Scientist: The target is a DNA alkylation repair enzyme from Rhodobacterales, or possibly one domain of it. Its site is mostly helical, mixing aromatic and charged side chains.

The target sequence is MTLDEALADLRARIEPGRAEGAAAYHKVEREYLGVTNPAINEITTGWRRTLTVDERVTLADALWQTDIYEARLAAAKLLTQARIKGDAPVWALIVSWVPDFDSWAIADHVCMAGQKRLVADPTRVDTVEGWTTSDHMWTRRAALVITLPWTKQNHPKPEDLAIRDRVLGWAASYVDDREWFIQKAVAWWLRDLSKHDPDRTRAFLAAHGDRMKAFARKEAGKYLA

The starting design, a 63-residue minibinder, is DDDDFYSDLDYLWNMFDYFVYQNGDNKDITPEEMIKFLELVFGDFSPSKKEFLEDLYYEYYYD

Modelled complex:
């Protein structure tokens, strides 16, 4: 499948008025087509059924390079799959996009693809740790979003619990960061964690909560009552 | 393979927070207008998703 064929599939699903809405909501200058998330999901599901992993990597990067909003979402969705045999090229491509992040919606979709690759090979958390000291805010934020699977285990194995504690250490290093999106990412991670490990969430808030922004502290504790 | 409930509601919470971050304390935007605006981007929401967004709206603007 060529890039032009993939773009034609997306353009066939344009809905009048949605491009303007997406541009107004995201406020990042780029091309918006006006294709809904459900439509993009349907299209990319069809592509995954007919393309090899290598073809998906090639097409996803071509879609990414267009800098079209829906093409970047489709690129991320094309790579999102729990089980991928020979997934090293998929991980490498995801990592290569992280410095380009400028939007929470695109970053979150790429991180959802990356979550599957981290669960498949947890040693990749070592690469993600390198993001925590980047000067690029979206790269630092991605370290928390991509590790969200470690909030969700009710009965974590010792190696998974060690990763959970490692990421909590990163979140602790972020509490003085006044960037709204960093405070939000810390809050999101803790909100998720509180549903599965309320004791670790309470311990974090007791140790670091006074340095968090008020909205973030409130969000992190929402489910602890 | 875990709870898809988090993906639906936690992501909606994030979309709400981005809306609020960009619009601040503007109470002139109704919850219905907010939901219609988000639906232009993300596609139609189920009644339970709309109720969740309305609850977040009232907690934020009237708390």
């Amino acid at each position: 499948m060529t890039l032009d064929e993939a773009l034609a599939d997306l353009r066939a699903r344009i809905e009048p008025g949605r491009a303007e809405g997406a541009a107004a909501y995201h406020k990042v200058e780029r091309e918006y087509l006006g294709v809904t998330n459900p439509a993009i999901n349907e299209i990319t599901t069809g592509w995954r059924r007919t393309l090899t992993v290598d073809e998906r990597v090639t097409l996803a990067d071509a879609l990414w390079q267009t800098d079209i909003y829906e093409a970047r979402l489709a690129a991320a969705k094309l790579l999102t799959q729990a089980r991928i045999k020979g997934d090293a090229p998929v991980w490498a491509l995801i990592v290569s996009w992280v410095p380009d992040f400028d939007s929470w919606a695109i970053a979150d979709h790429v991180c959802m693809a990356g979550q599957k690759r981290l669960v498949a090979d947890p040693t990749r958390v070592d690469t993600v740790e390198g993001w925590t000291t980047s000067d690029h805010m979206w790269t630092r934020r991605a370290a928390l979003v991509i590790t969200l699977p470690w909030t969700k285990q009710n009965h974590p194995k010792p190696e998974d619990l060690a990763i959970r504690d490692r990421v909590l250490g990163w979140a602790a290093s972020y509490v003085d960061d006044r960037e709204w999106f960093i405070q939000k990412a810390v809050a999101w991670w803790l909100r998720d964690l509180s549903k599965h490990d309320p004791d670790r969430t309470r311990a974090f808030l007791a140790a670091h909560g006074d340095r968090m922004k008020a909205f973030a502290r409130k969000e992190a504790g929402k489910y602890l009552a | 393979d875990d709870d898809d409930f988090y993906s639906d509601l936690d992501y909606l919470w994030n979309m709400f927070d981005y809306f609020v971050y960009q619009n601040g304390d503007n109470k002139d935007i109704t919850p219905e207008e907010m939901i219609k605006f988000l639906e232009l981007v993300f596609g139609d929401f189920s009644p339970s998703k709309k109720e969740f967004l309305e609850d977040l709206y009232y907690e934020y603007y009237y708390d």

What kind of evidence do we have?

Colleague: Structures and changes in binding are all predicted, not measured. Each step is compared with the parent sequence, the best design so far.

Scientist: What happens with N14Y in the binder's first helix and E39Y in its second?

Colleague: Predicted affinity falls sharply, and no reliable pose emerges. In the parent, Asn14 hydrogen-bonds to target Lys184 and lies against Trp188, where a tyrosine may be too bulky. Glu39 bonds to target Arg18 through its backbone. Either substitution could be responsible.

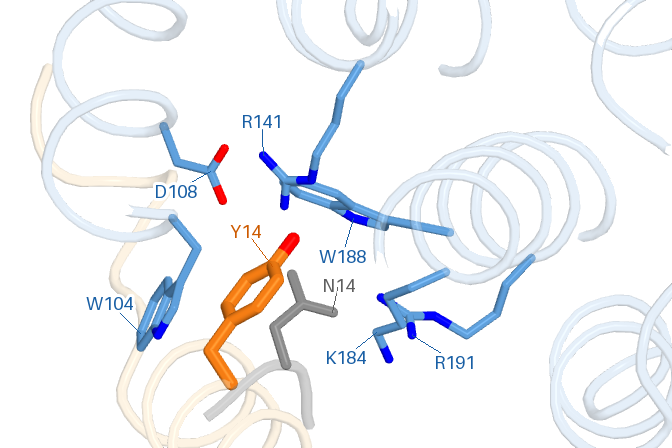
N14Y near target Lys184 and Trp188, with the old side chain gray, the new one orange and target residues blue. In every panel, a dashed line is a polar contact in that particular model; the description keeps to bonds found in a majority of the models.

Scientist: What about Y18L and Y21H, both in the first helix?

Colleague: They bring a large fall in predicted affinity and leave the pose uncertain. Both tyrosines rest on target Trp180 and Phe181, and Tyr18 also reaches Trp104 and hydrogen-bonds to Arg141. Leucine has neither ring nor hydroxyl, a plausible cost, though histidine may contribute.

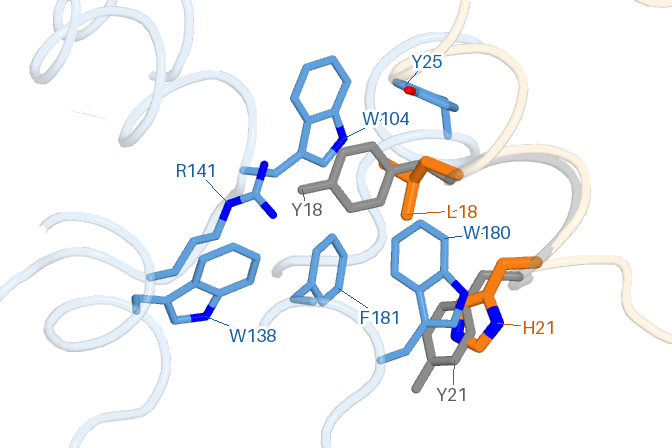
Y18L and Y21H with target Trp104, Arg141, Trp180 and Phe181.

Scientist: And N14D with E39H?

Colleague: Predicted affinity falls steeply, with no dependable pose. Aspartate is about the size of Asn14, so bulk is an unlikely cause. Its charge may sit badly near target Asp108, but the effect of His39 cannot be separated out.

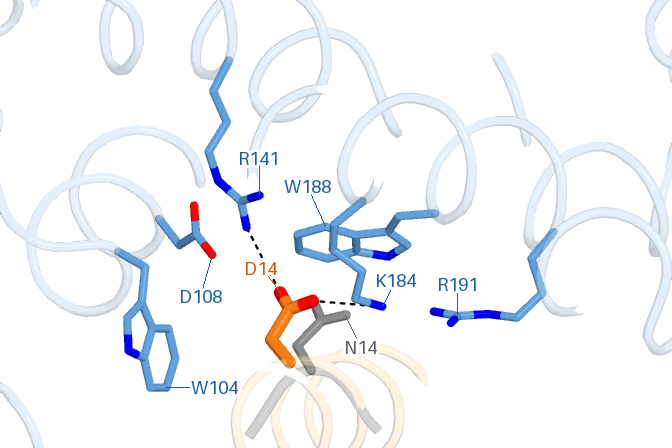
N14D among target Asp108, Lys184 and Trp188.

Scientist: How does Y6L, in the opening loop, do with F19H in the first helix?

Colleague: Predicted affinity falls a long way, and the binder cannot be placed with confidence. Tyr6 only grazes target Lys152, as Phe19 does target Tyr25, so the contacts don't explain it.

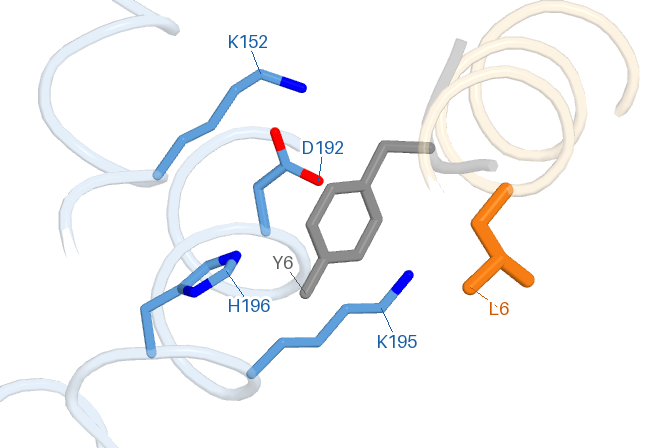
Y6L laid onto the parent's pose, near target Lys152.

Scientist: Suppose F19Y is paired with F42Y in the second helix.

Colleague: Predicted affinity rises, and this becomes the parent sequence. Position 19 still just brushes target Tyr25. Where Phe42 lies on target Tyr25 and Trp104, Tyr42 lies on Asn37 and Pro38, bonding to Asn37 backbone to backbone. The pose shifts, bringing binder Met15 against target Tyr25. The added hydroxyls may favor this seating, but neither is tested alone.

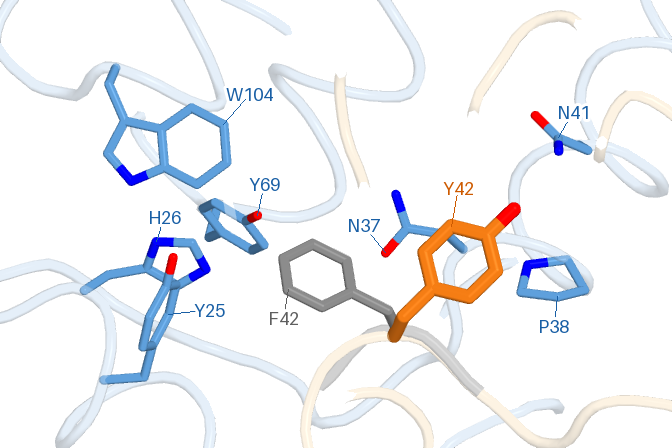
F42Y with target Tyr25, Asn37, Pro38 and Trp104.

Scientist: What of D10E in the first helix and Y60R in the third?

Colleague: Predicted affinity holds steady, so the parent stays. Glu10 keeps the aspartate's salt bridge to target Arg191 and adds a hydrogen bond to Trp188, while remaining near the like-charged Asp192. Position 60 trades packing on target Arg191 for a salt bridge with Glu219, apparently an even exchange.

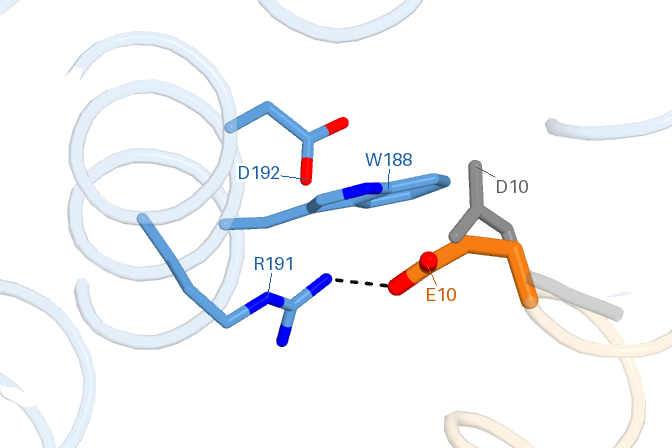
D10E beside target Trp188, Arg191 and Asp192.

Scientist: How about Y11T in the first helix, with D2Y and G43S in loops?

Colleague: Predicted affinity falls. Tyr11 hydrogen-bonds to target Tyr69 and covers Trp104, Ala105 and His109, whereas the short threonine scarcely reaches Trp104. Position 2 has no lasting contact either way. Ser43 settles on target Pro38, the pose moves, and binder Tyr18 leaves target Trp180. Any of the three could contribute.

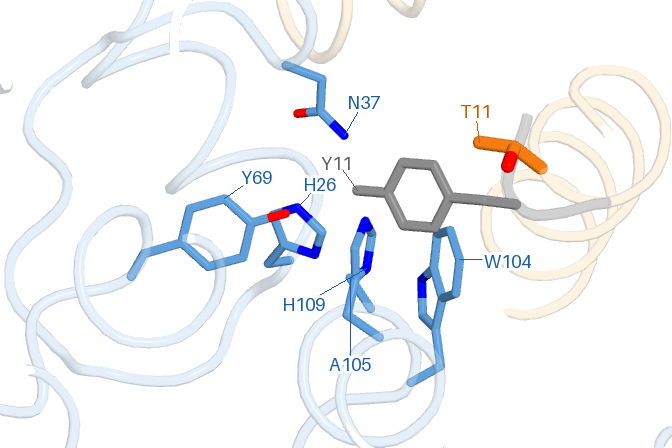
Y11T with target Tyr69, Trp104, Ala105 and His109.

Scientist: Now D10N, Y18D and G43I together?

Colleague: The fall in predicted affinity is large, and no trustworthy pose results. Asparagine removes the charge that pairs with target Arg191. Aspartate puts a charge where Tyr18 nestles among target Tyr25, Trp104, Trp180 and Phe181, probably a poor setting for one. Isoleucine also restricts a loop where glycine allows flexibility.

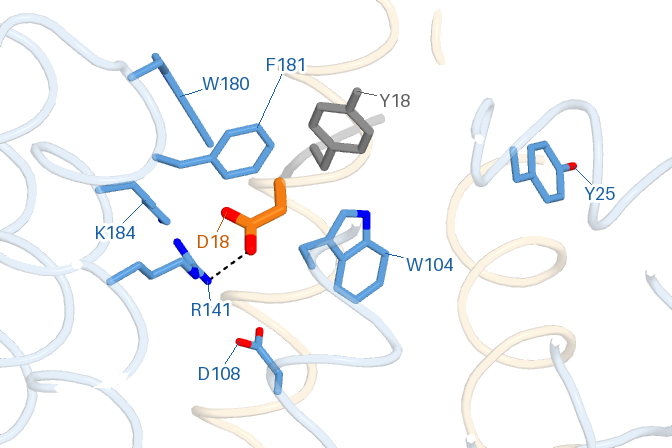
Y18D among target Tyr25, Trp104, Trp180 and Phe181.

Scientist: What do D10L and Y18W give?

Colleague: Predicted affinity falls heavily. Leu10 still touches target Trp188 but cannot form the salt bridge to Arg191. Trp18 keeps target Tyr25, Trp180 and Phe181 but loses Trp104, and binder Gln22 lets go of target Tyr25. The lost charge, the larger ring or both may be at fault.

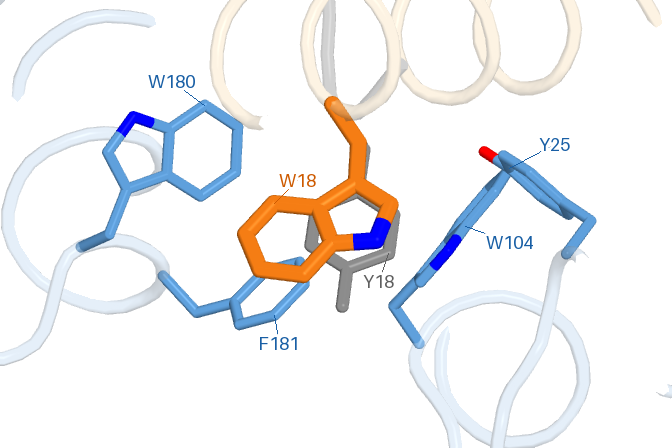
Y18W with target Tyr25, Trp104, Trp180 and Phe181.

Scientist: And Y11T with D2T?

Colleague: There is no clear change in predicted affinity, and the parent stands. Thr2 stays free of the target. Thr11 retains only target His109 from the tyrosine's partners, while binder Asn14 gains a hydrogen bond to target Asp108. Threonine is thus tolerable here, suggesting that the earlier fall with Y11T depends on D2Y or G43S.

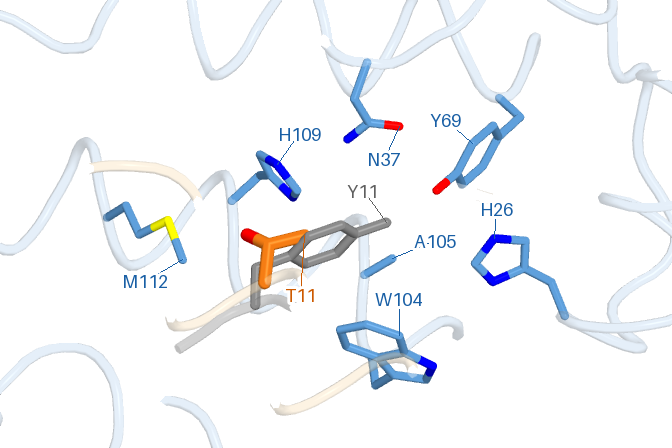
Y11T near target Trp104 and His109.

Scientist: What happens with Y11I and Y21H?

Colleague: Predicted affinity rises, and both are carried forward. Ile11 gives up the bond to target Tyr69 but fits against Trp104, Asp108, His109 and Met112, a partly nonpolar patch that may suit its branched chain. His21 keeps the tyrosine's packing on target Trp180 and adds a hydrogen bond to it. Credit cannot be divided, but Y18L now looks the likelier cause of the earlier fall involving Y21H.

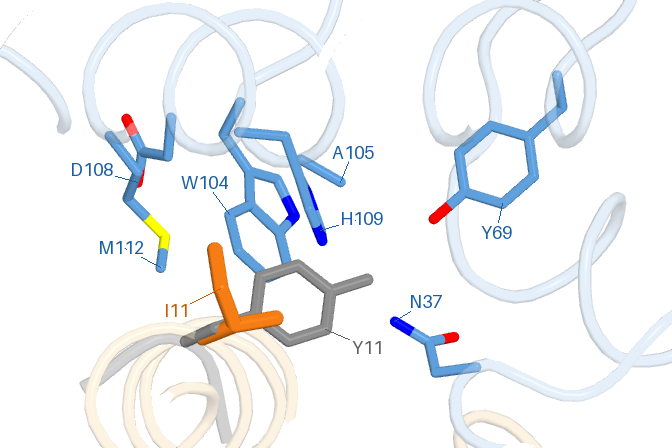
Y11I against target Trp104, Asp108, His109 and Met112.

Scientist: What about Y42R, with E59S and Y60R in the third helix?

Colleague: Predicted affinity falls sharply. Arg42 loses the backbone bond to target Asn37 and the packing on Pro38. Ser59 loses the glutamate's hydrogen bonds to target Lys222 and Tyr223, and Arg60 leaves Arg191 and Lys222. The pose shifts, perhaps because two separate footholds loosen together.

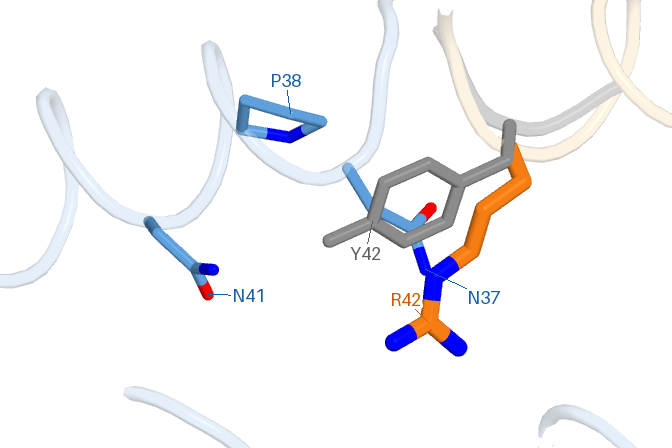
Y42R near target Asn37 and Pro38.

Scientist: And I11Y, Y42F and Y60H?

Colleague: This set gives a large fall in predicted affinity. In a shifted pose, Tyr11 keeps target Trp104 and bonds to Asp108, trading His109 and Met112 for Trp188. Phe42 still touches target Asn37 but loses the backbone bond and Pro38, while His60 has no stable partner. That fits a preference for Tyr42 without proving it.

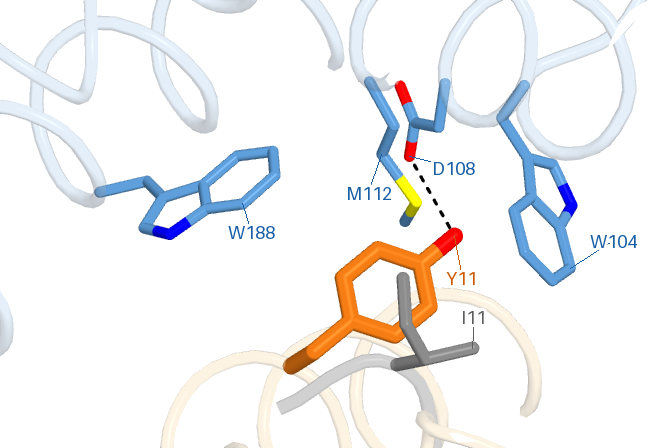
I11Y with target Trp104, Asp108, Met112 and Trp188, the old binder laid onto the new pose.

Scientist: How do D4E in the opening loop, N14Q and E39M fare?

Colleague: Predicted affinity is essentially level, so none is kept. The pose moves, and position 4 leaves target Asn41. Gln14 still lies on target Trp104 and Trp188, switching its hydrogen bond from Asp108 to Arg141, so either neutral amide seems acceptable. Met39 preserves the bond to target Arg18, which uses the backbone and needs no acid.

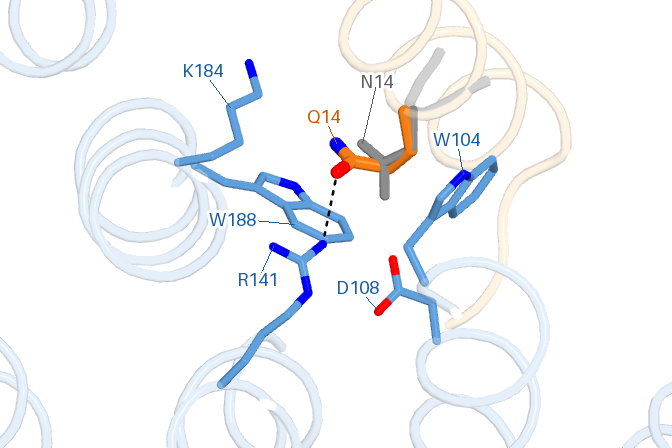
N14Q with target Trp104, Asp108, Arg141 and Trp188.

Scientist: What of D8E, I11Y and D17S, all in the first helix?

Colleague: Predicted affinity rises, making this the parent sequence. Glu8 drops the aspartate's links to target Asn41 and Lys77, and Tyr11 packs on Trp104 and His109. Ser17 swaps a salt bridge to target Lys184 for a hydrogen bond, gains Trp180 and removes a negative charge near Glu219. As the pose shifts, the binder's opening loop docks, Asp3 on target Lys116 and Phe5 on Gln115 and Val119. Reduced repulsion and the docked loop may both help, though no substitution is isolated.

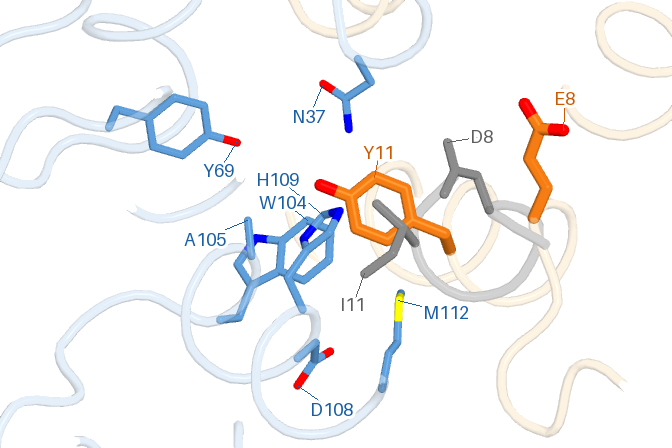
I11Y and D8E with target Trp104 and His109.

Scientist: And K27E in a binder loop, with L38F in the second helix?

Colleague: Predicted affinity falls steeply. Binder position 27 has no lasting contact before or after, and Phe38 rests on target Tyr25 as leucine does. The distant contacts of binder Asp3 and Phe5 disappear, which may matter, but the local contacts don't say why.

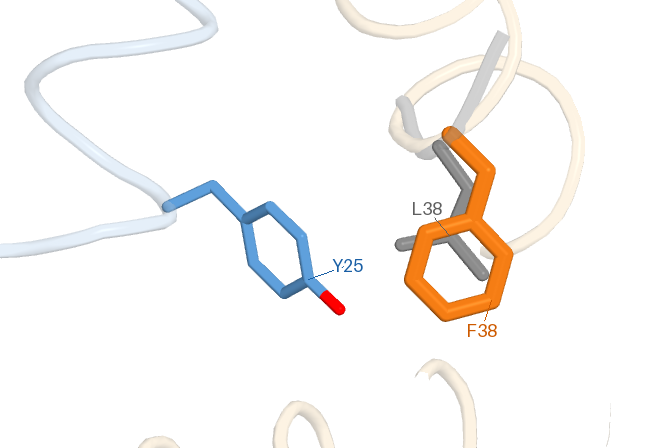
L38F beside target Tyr25.

Scientist: What about M15F in the first helix, with L38A and E59D?

Colleague: Again predicted affinity falls far. Phe15 touches target Tyr25 but loses methionine's backbone bond to it and its packing on Trp104. Ala38 no longer reaches target Tyr25, while Asp59 keeps the salt bridge to Lys222. Binder Asp3 and Phe5 lose their contacts too. A poorer fit around target Tyr25 is a plausible cause.

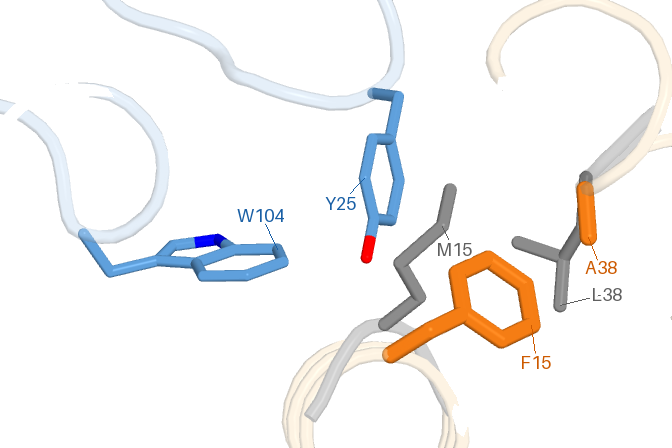
M15F and L38A with target Tyr25 and Trp104.

Scientist: And Q22D in the first helix, with G43N?

Colleague: Predicted affinity falls greatly, leaving no credible pose. Gln22 hydrogen-bonds to the backbone of target Tyr25 and lies against target Lys27. Aspartate is shorter and cannot donate a side-chain hydrogen bond. Gly43 hardly meets the target, but replacing it may strain the loop.

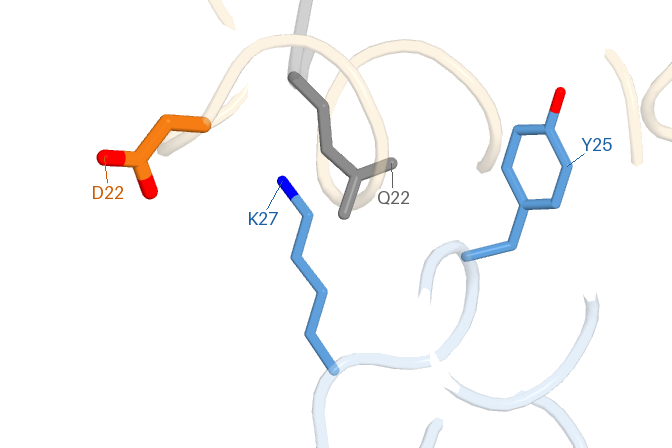
Q22D near target Tyr25 and Lys27.

Scientist: Which design comes out best overall?

Colleague: The one carrying D8E, D17S, F19Y, Y21H and F42Y, with position 11 back at tyrosine. Its predicted affinity is far above the start, and its modelled interface is confident.

Its sequence is DDDDFYSELDYLWNMFSYYVHQNGDNKDITPEEMIKFLELVYGDFSPSKKEFLEDLYYEYYYD

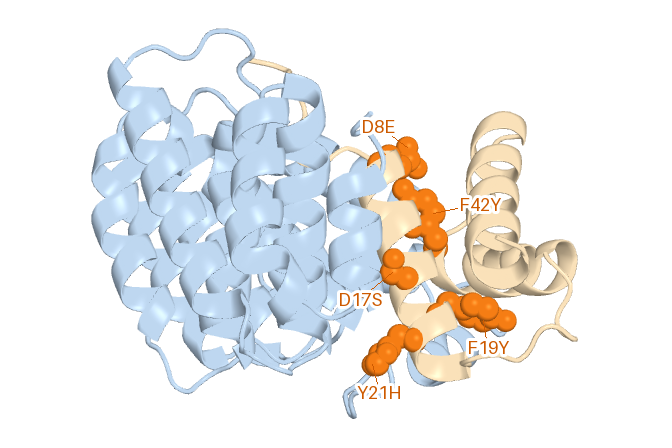
The whole final complex, with the target pale blue, the binder pale orange and side chains that differ from the start as orange spheres.

Scientist: So what does this target want from a binder?

Colleague: The predictions favor a close fit to its aromatic residues. Binder Tyr18 sits among target Tyr25, Trp104 and Phe181, while Met15, Gln22 and Leu38 gather around Tyr25. They favor tyrosine at 42 against target Asn37 and Pro38, histidine at 21 on Trp180, and serine at 17 by Lys184. Position 14 suits a neutral amide, 10 an acid facing target Arg191, and 11 accepts tyrosine or isoleucine. In the best design, binder Phe5 and Tyr6 extend the interface to target Val119 and Met112, and Glu59 pairs with Lys222.

They disfavor replacing Tyr18, Tyr42, Leu38 or Gly43, neutralizing Asp10, shortening Gln22, or putting a ring or an acid at 14. Since every step combines substitutions, these preferences remain inferences.